# Nanobody substitutions against a Lachnospiraceae NAD(P)H-hydrate epimerase

Target, NAD(P)H-hydrate epimerase from a Lachnospiraceae bacterium: MEEYFSGNLSVPLSDCRSKCLGKKLICVAGVGNNGGDGACIAGIIKEKAIKNVETQLIVCGNLEKASWEFLYQLSVYKKLGGNVKFYKEEGDLRKEALSIDDKKSVIIVDALFGTGLAREVAGSFAALIAEMNELKSEGAVVVAVDVPSGINTDNGKVMGIAAFADATITFGYNKKGLITKTGKEYAGRVIVKDIGIPEEAYRKVMNA

Starting nanobody (numbered sequentially, as is the target): EVQLVESGGGLVQAGGSLRLSCVASGITFDGNVLAWYRQPPGNERDWVATIFDGVTTYADSVKGRFTVSRDNAKNTLYLQMNSLEPEDTATYYCWDAPYRIWGQGTLVTVSS

Co-folded model of the target and the binder:
Amino acid sequence: MEEYFSGNLSVPLSDCRSKCLGKKLICVAGVGNNGGDGACIAGIIKEKAIKNVETQLIVCGNLEKASWEFLYQLSVYKKLGGNVKFYKEEGDLRKEALSIDDKKSVIIVDALFGTGLAREVAGSFAALIAEMNELKSEGAVVVAVDVPSGINTDNGKVMGIAAFADATITFGYNKKGLITKTGKEYAGRVIVKDIGIPEEAYRKVMNA
Amino acid sequence: EVQLVESGGGLVQAGGSLRLSCVASGITFDGNVLAWYRQPPGNERDWVATIFDGVTTYADSVKGRFTVSRDNAKNTLYLQMNSLEPEDTATYYCWDAPYRIWGQGTLVTVSS
């Protein structure tokens, strides 16, 4: 699993990493498994960031409701010396971007919601998505984990509010909601990552 | 080997106080999400309190009476329990999120 997440931003590290990552990576994470994937990505960048890329994890949600996978990845990120803040009010994401004059050097990893979003986004999550979209309009690069947060994976509809991504790294297969007209507008470039099927077995199935 | 050892349980009268400790070996607590749970006799394990990086949260039933804290230098998690009620009678467990491990538990009995 970690190899697939580390590969989502991959071009060979020696060739493109500093160009692709900018100067600051801000991961916005919910407390479910999608947030765990986001925290994992932030941890990999923190551990392997040789070019002084600053990382910041912003958590939205209550830890007592968190998945076990999220709690594990949060703890790993913190042990790597990662900075963690909890989202409390509008402005909290923007404050983290303020130290970077050129917003094109800010990368935001959207890990709030993946598959399984069943209701419209509201409250603190809606405020956080709105901040992400404003920062993107100012030049920040947004990369969504699995699906842009707020997009219904079955039909591509916006569930209240959704994040506009420059790229979406989705796992297994491309989601039906990401190939709709609306889904494509929010997802940007969609990159599908295989989540564990051995390559030889996959080719046999696809060629048969 | 990773171990969590709880201590400080015992028999106490209603209205009394106890301080539970959980000492870790084989890991460091610094940076971990840590929690206390309790299992009343014949019931399931219930969440009591969580601590991460100075942020604490509590179950409604213990809020204002219990305080979770940690001493990273001693690799120890604490639960200060005040104004104890008979309903607080349970085996109390320490939990460490990154390793998904529990201690053996320490019994707290609150007599009326």
């Amino acid at each position: 699993m970690e190899e697939y997440f580390s590969g989502n931003l991959s071009v060979p590290l020696s060739d493109c990493r500093s160009k692709c990552l900018g100067k600051k990576l801000i991961c916005v994470a919910g407390v479910g498994n999608n947030g765990g994937d986001g925290a994992c990505i932030a941890g990999i960048i923190k551990e392997k960031a040789i070019k002084n890329v600053e990382t910041q994890l912003i958590v939205c949600g209550n830890l007592e409701k968190a998945s076990w996978e999220f709690l594990y990845q949060l703890s790993v990120y913190k042990k790597l010396g990662g900075n963690v803040k909890f989202y409390k009010e509008e402005g909290d994401l923007r404050k983290e971007a303020l130290s970077i004059d050129d917003k094109k050097s800010v990368i935001i990893v959207d890990a709030l919601f993946g598959t399984g979003l069943a209701r419209e986004v509201a409250g603190s999550f809606a405020a956080l998505i709105a901040e992400m979209n404003e920062l993107k309009s100012e030049g920040a690069v947004v990369v969504a984990v699995d699906v842009p947060s707020g997009i219904n994976t079955d039909n591509g509809k916006v569930m209240g509010i959704a994040a506009f991504a420059d790229a979406t790294i989705t796992f297994g297969y491309n989601k039906k909601g990401l190939i709709t007209k609306t889904g494509k507008e929010y997802a940007g470039r969609v990159i599908v990552k295989d989540i564990g099927i051995p390559e030889e077995a996959y080719r046999k199935v696809m060629n048969a | 080997e990773v171990q969590l050892v709880e201590s400080g349980g015992g028999l106490v009268q209603a209205g009394g106080s106890l301080r539970l400790s959980c000492v870790a070996s084989g890991i460091t607590f610094d940076g971990n999400v840590l929690a206390w749970y309790r299992q009343p006799p014949g019931n399931e394990r219930d969440w009591v309190a969580t601590i991460f990086d100075g942020v604490t949260t509590y179950a409604d039933s213990v809020k204002g009476r219990f305080t979770v804290s940690r001493d990273n230098a001693k690799n120890t998690l604490y639960l200060q329990m005040n104004s104890l009620e008979p309903e607080d009678t349970a085996t109390y467990y320490c939990w460490d999120a990154p390793y998904r491990i529990w201690g053996q538990g320490t019994l707290v009995t609150v007599s009326s």

All structures and binding effects described here were computed, and none was measured.

## 1. Phe52→Trp/Arg100→Leu

Phe52→Trp/Arg100→Leu sharply decreased predicted affinity relative to the reference (the best design so far, initially the starting nanobody). In CDR2, Phe52 had nestled among target Leu63, Leu74, Lys78, Val84 and Phe86. In CDR3, Arg100 had lain against target Trp68 and formed a salt bridge with Glu69. The variant could not be placed reliably. Crowding by the indole or loss of the positive charge might have been responsible.

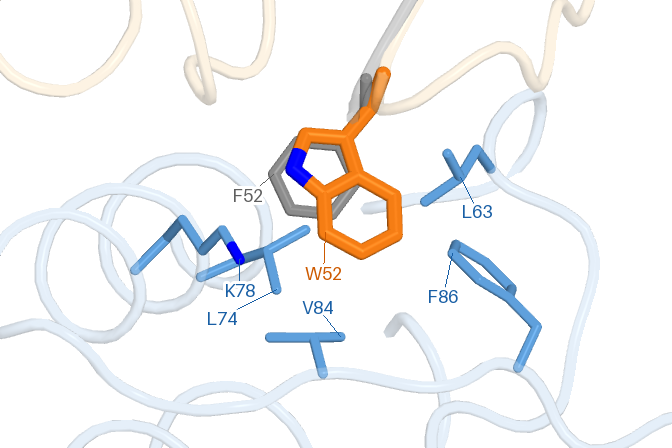
Phe52→Trp with target Leu63, Leu74, Lys78, Val84 and Phe86; close-ups show old side chains in gray, new ones in orange and target residues in blue. Only one of the repeated predictions is pictured each time, with dashes for its possible hydrogen bonds; a bond that most other predictions lack is treated as absent in the text.

## 2. Val55→Glu

Val55→Glu produced a large increase in predicted affinity and became the reference. This CDR2 valine had made no consistent target contact, whereas glutamate rested against target Phe86 and formed a salt bridge with Lys88. Its length and negative charge apparently extended the interface, outweighing a lost hydrogen bond between binder Thr28 and target Lys79.

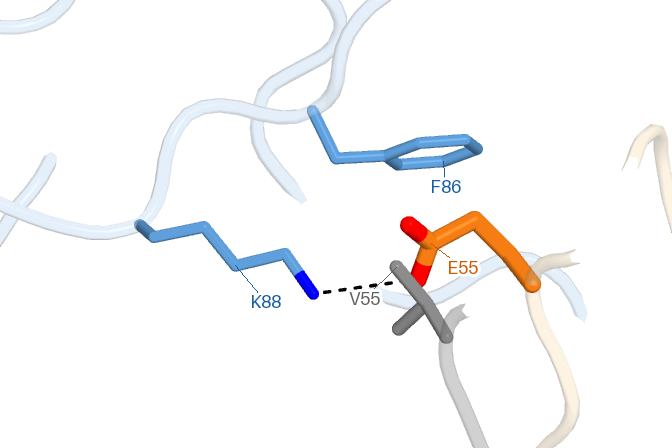
Val55→Glu with target Phe86 and Lys88.

## 3. Gly31→Arg

With Gly31→Arg in CDR1, predicted affinity fell steeply. The glycine backbone had hydrogen-bonded to target Ser75, but no dependable binding geometry emerged for the variant. A large side chain may have fitted poorly here, particularly a cationic one near target Lys78 and Lys79.

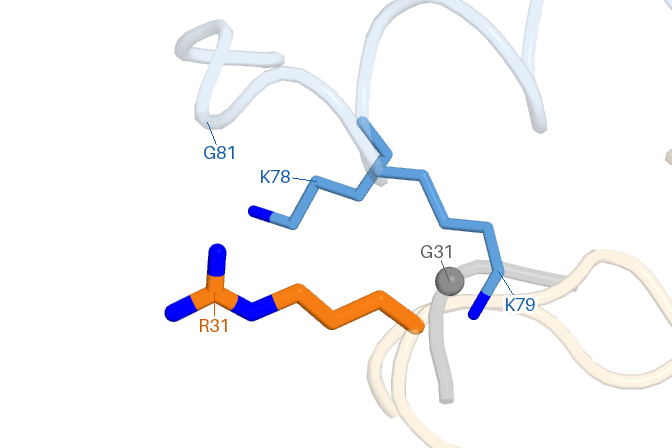
Gly31→Arg with target Lys78, Lys79 and Gly81.

## 4. Phe52→Leu/Arg100→Trp

Phe52→Leu/Arg100→Trp also caused a large decrease in predicted affinity. The modelled orientation was too uncertain to assign contacts. Leucine might have underfilled the largely nonpolar patch occupied by Phe52, while tryptophan replaced a flexible cation beside target Trp68 with a rigid ring. Their effects could not be separated.

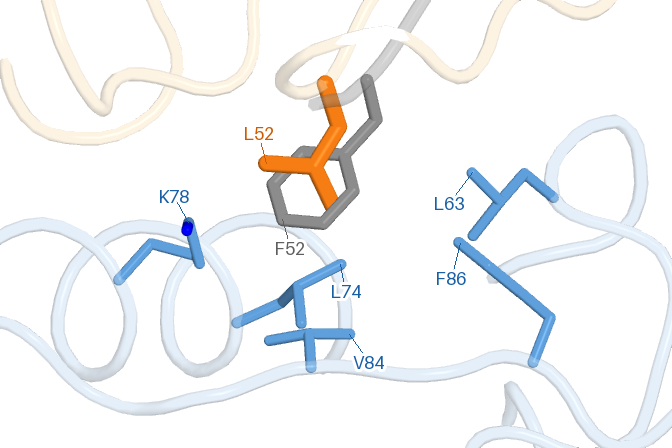
Phe52→Leu with target Leu63, Leu74, Lys78, Val84 and Phe86.

## 5. Arg100→Ser

Predicted affinity decreased with Arg100→Ser alone. Both residues contacted target Trp68, so the contacts offered no clear explanation. Arginine's length or charge may have mattered, since its salt bridge to target Glu69 appeared in the starting model, although not in this reference.

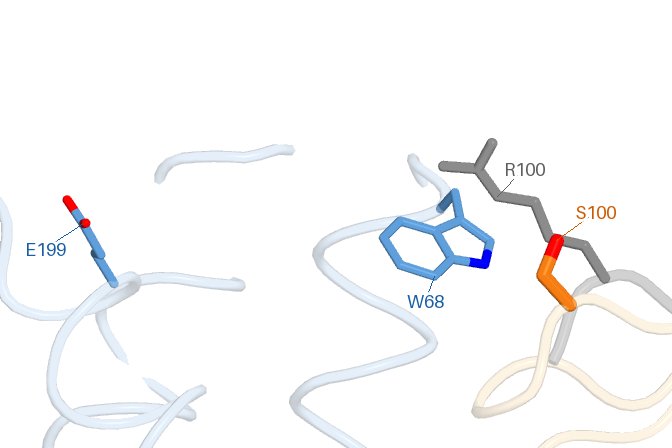
Arg100→Ser with target Trp68 and Glu199.

## 6. Asn32→Ser/Asp53→Glu

Asn32→Ser/Asp53→Glu increased predicted affinity, and both substitutions were carried forward. Each preserved its predecessor's role: Ser32 in CDR1 hydrogen-bonded to target Lys79, and Glu53 in CDR2 lay along target Lys78 and formed a salt bridge with it.

Elsewhere, binder Tyr37 and Trp95 gained a hydrogen bond and a packing contact, respectively, with target Trp68, while binder Pro98 shifted from target Tyr72 toward Lys79. Binder Phe52 lost target Leu63, and binder Arg100 lost Trp68. The altered side-chain lengths may have reseated the nanobody, but neither substitution could be credited individually.

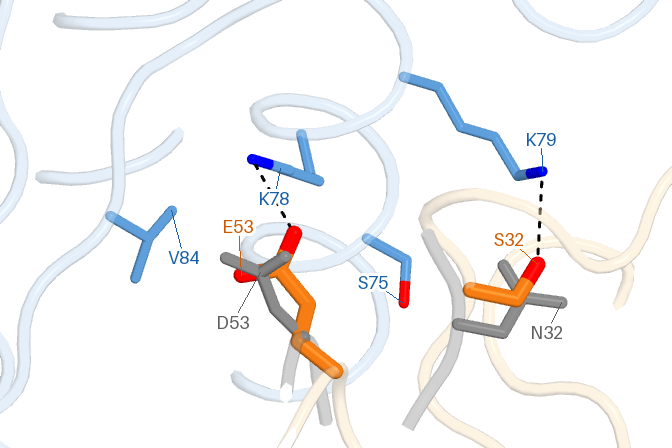
Asn32→Ser/Asp53→Glu with target Ser75, Lys78, Lys79 and Val84.

## 7. Tyr58→Leu

Tyr58→Leu left predicted affinity essentially unchanged and was not retained. Both side chains only grazed target Glu64, suggesting that this CDR2 position contributed little.

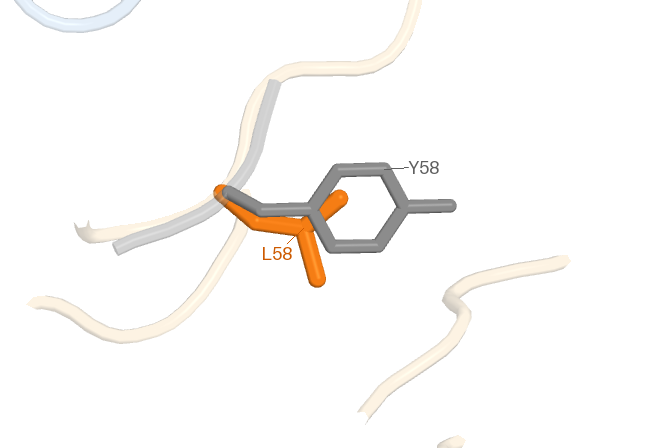
Tyr58→Leu, with no target residue near enough to be drawn.

## 8. Phe52→Tyr/Tyr99→Gln

A large decrease in predicted affinity followed Phe52→Tyr/Tyr99→Gln. Tyr52 kept the contacts with target Leu74, Lys78, Val84 and Phe86, but brought a hydroxyl into mostly nonpolar surroundings. In CDR3, Tyr99 had touched target Met206 and hydrogen-bonded to its backbone, whereas glutamine made no persistent contact.

Binder Thr57 gained contact with target Leu63, but binder Glu53 stopped packing against target Lys78, and binder Asp60 approached the like-charged target Glu64. Either substitution could have driven the decrease.

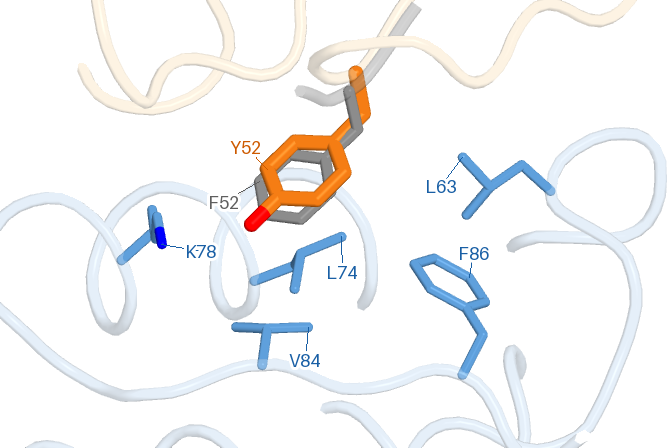
Phe52→Tyr with target Leu63, Leu74, Lys78, Val84 and Phe86.

## 9. Thr57→Leu

Thr57→Leu greatly decreased predicted affinity. This CDR2 threonine had only brushed target Asn62, Leu63 and Glu64. Leucine made fuller contact with the latter two, while binder Tyr99 lost its packing against target Met206. The extra bulk may have displaced the binder rather than filling a gap.

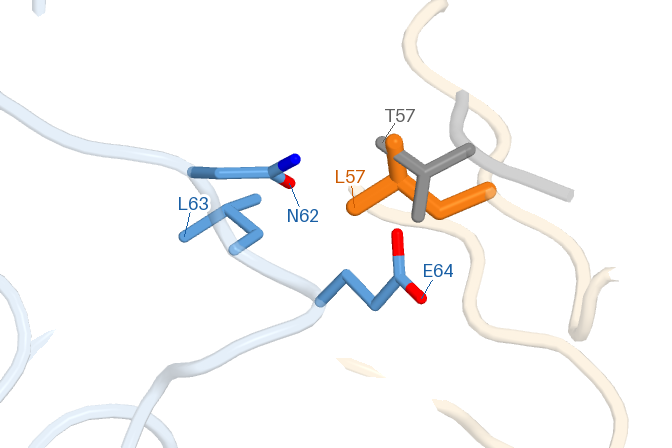
Thr57→Leu with target Asn62, Leu63 and Glu64.

## 10. Thr57→His

Thr57→His likewise decreased predicted affinity, though less severely. Histidine hydrogen-bonded to target Asn62 and leaned against Asn62 and Leu63, and the packing between binder Tyr99 and target Met206 again disappeared. Since both polar and nonpolar replacements fared worse despite added contacts, size seemed the likelier constraint.

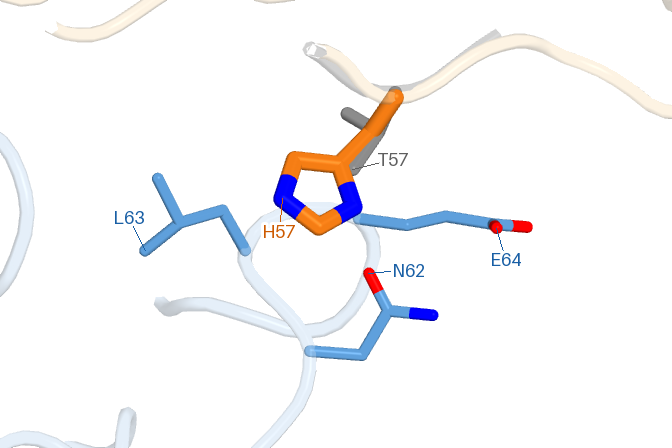
Thr57→His with target Asn62, Leu63 and Glu64.

## 11. Pro98→Tyr

Predicted affinity increased with Pro98→Tyr, which became the reference. This CDR3 proline had contacted target Ser75, Lys79 and Met206. Tyrosine kept the first two and exchanged Met206 for Tyr72 and Val76, its broad ring probably covering the helix face more fully.

Binder Thr57 also gained a hydrogen bond to target Asn62 and contact with Leu63. Binder Tyr99 again lost its packing against target Met206, which therefore appeared dispensable.

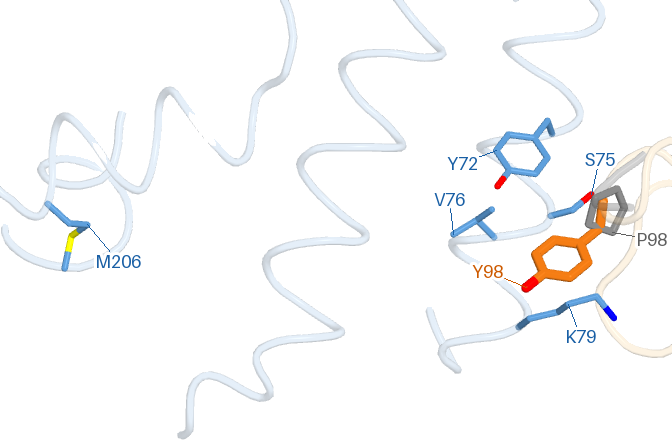
Pro98→Tyr with target Tyr72, Ser75, Val76, Lys79 and Met206.

## 12. Thr28→Val/Tyr98→Gln

Thr28→Val/Tyr98→Gln brought a steep decrease in predicted affinity. Val28 in CDR1 preserved the backbone hydrogen bond to target Lys79. Gln98 still touched target Ser75, Val76 and Lys79 and added a hydrogen bond to Lys79, but no longer reached Tyr72. Binder Asp30 also lost its backbone hydrogen bond to that lysine. Removing the aromatic ring was a plausible cause, although the valine's effect was not isolated.

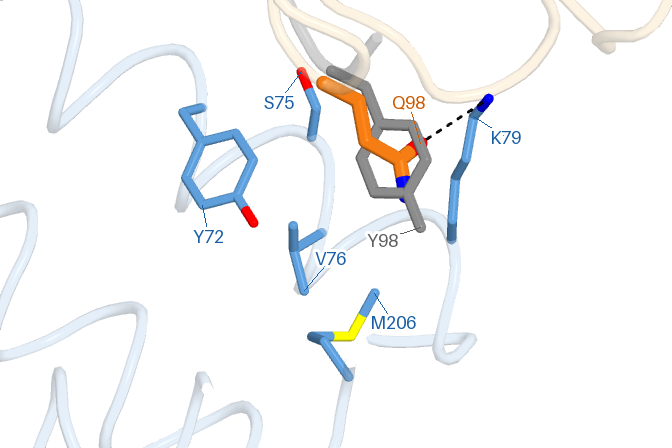
Tyr98→Gln with target Tyr72, Ser75, Val76, Lys79 and Met206.

## 13. Val33→Thr/Glu53→Arg

For Val33→Thr/Glu53→Arg, predicted affinity decreased greatly. Val33 in CDR1 had sat against target Leu71 and Leu74, with a backbone hydrogen bond to Ser75, and Glu53 had paired with target Lys78. The variant yielded no trustworthy complex. Threonine added polarity at a hydrophobic contact, and arginine would be expected to repel the lysine, so either could have contributed.

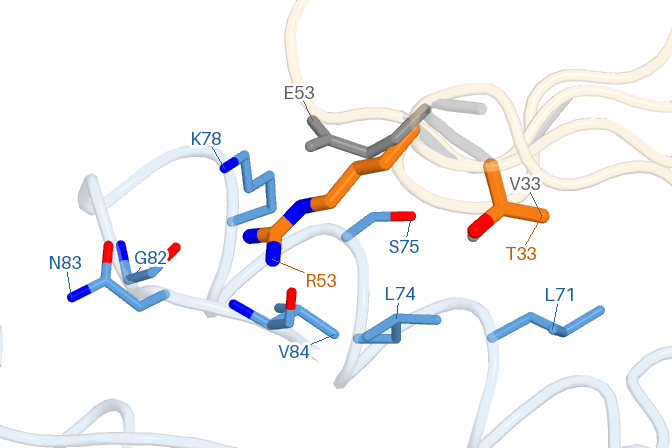
Val33→Thr/Glu53→Arg, overlaid on the reference pose, with target Leu71, Leu74, Ser75, Lys78, Gly82, Asn83 and Val84.

## 14. Thr57→Leu with Tyr98 present

Thr57→Leu decreased predicted affinity in this background too. Threonine now hydrogen-bonded to target Asn62 and contacted Leu63 and Glu64, whereas leucine retained only Leu63. The lost hydroxyl may have added to the apparent penalty for bulk.

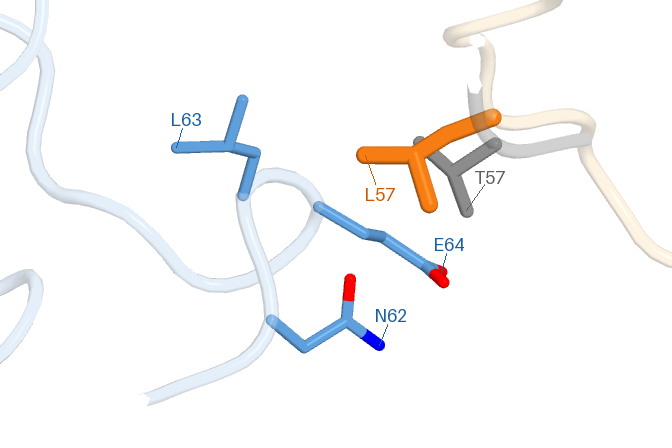
Thr57→Leu with target Asn62, Leu63 and Glu64.

## 15. Gly31→Phe/Thr57→Ile

Gly31→Phe/Thr57→Ile lowered predicted affinity. Phe31 pressed against target Lys78 and Lys79, which glycine had only skimmed, but binder Thr28, Asp30 and Ser32 all lost their hydrogen bonds to Lys79. Ile57 touched only target Leu63, giving up Asn62 and Glu64. The ring may have disrupted the CDR1 network, although both substitutions could have been costly.

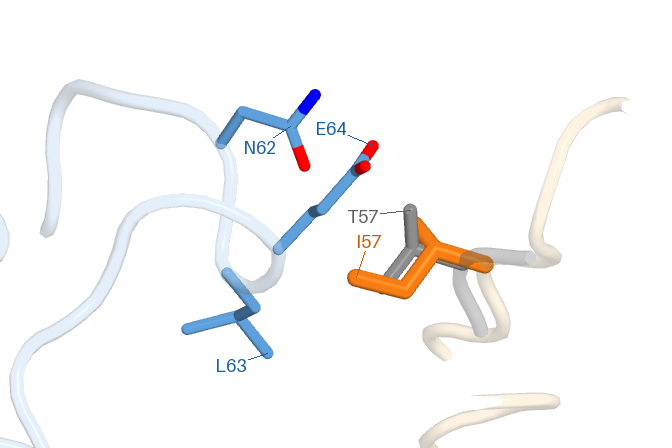
Thr57→Ile with target Asn62, Leu63 and Glu64.

## Final design and target preferences

The best design was variant 11, carrying Asn32→Ser/Asp53→Glu/Val55→Glu/Pro98→Tyr. Its predicted affinity was far above that of the starting nanobody, and its interface was modelled with confidence.

Final sequence: EVQLVESGGGLVQAGGSLRLSCVASGITFDGSVLAWYRQPPGNERDWVATIFEGETTYADSVKGRFTVSRDNAKNTLYLQMNSLEPEDTATYYCWDAYYRIWGQGTLVTVSS

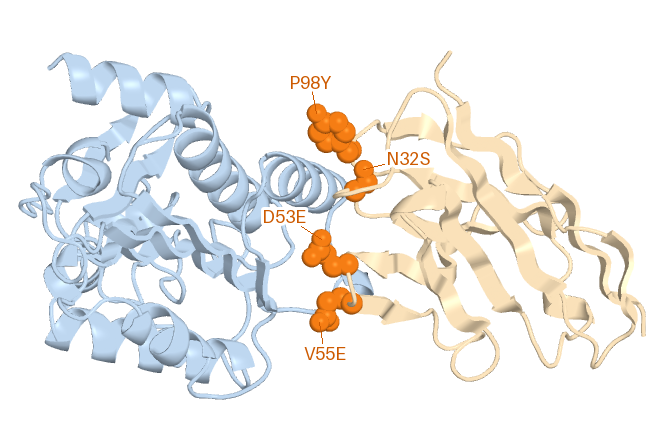
The final complex, with the target in pale blue, the binder in pale orange and side chains differing from the start as orange spheres.

The predictions favored acidic binder residues at positions 53 and 55, opposite target Lys78 and Lys88, and an aromatic ring at 98 across target Tyr72, Ser75, Val76 and Lys79. Binder Ser32 and the backbones of Thr28 and Asp30 hydrogen-bonded to target Lys79.

The nonpolar core placed binder Phe52 against target Leu74, Val84 and Phe86, and binder Val33, Trp95 and Ala97 against target Leu71. Target Trp68 was engaged by binder Trp95 and framework Tyr37 and Trp102. Every variant replacing Phe52 or Val33 fared far worse, though always alongside a second substitution.

The predictions also favored keeping binder Gly31, a small polar threonine at 57 beside target Asn62, and arginine at 100 opposite target Glu69. They argued against bulk at 31 or 57, even where it added contacts, and against positive charge facing target Lys78 and Lys79.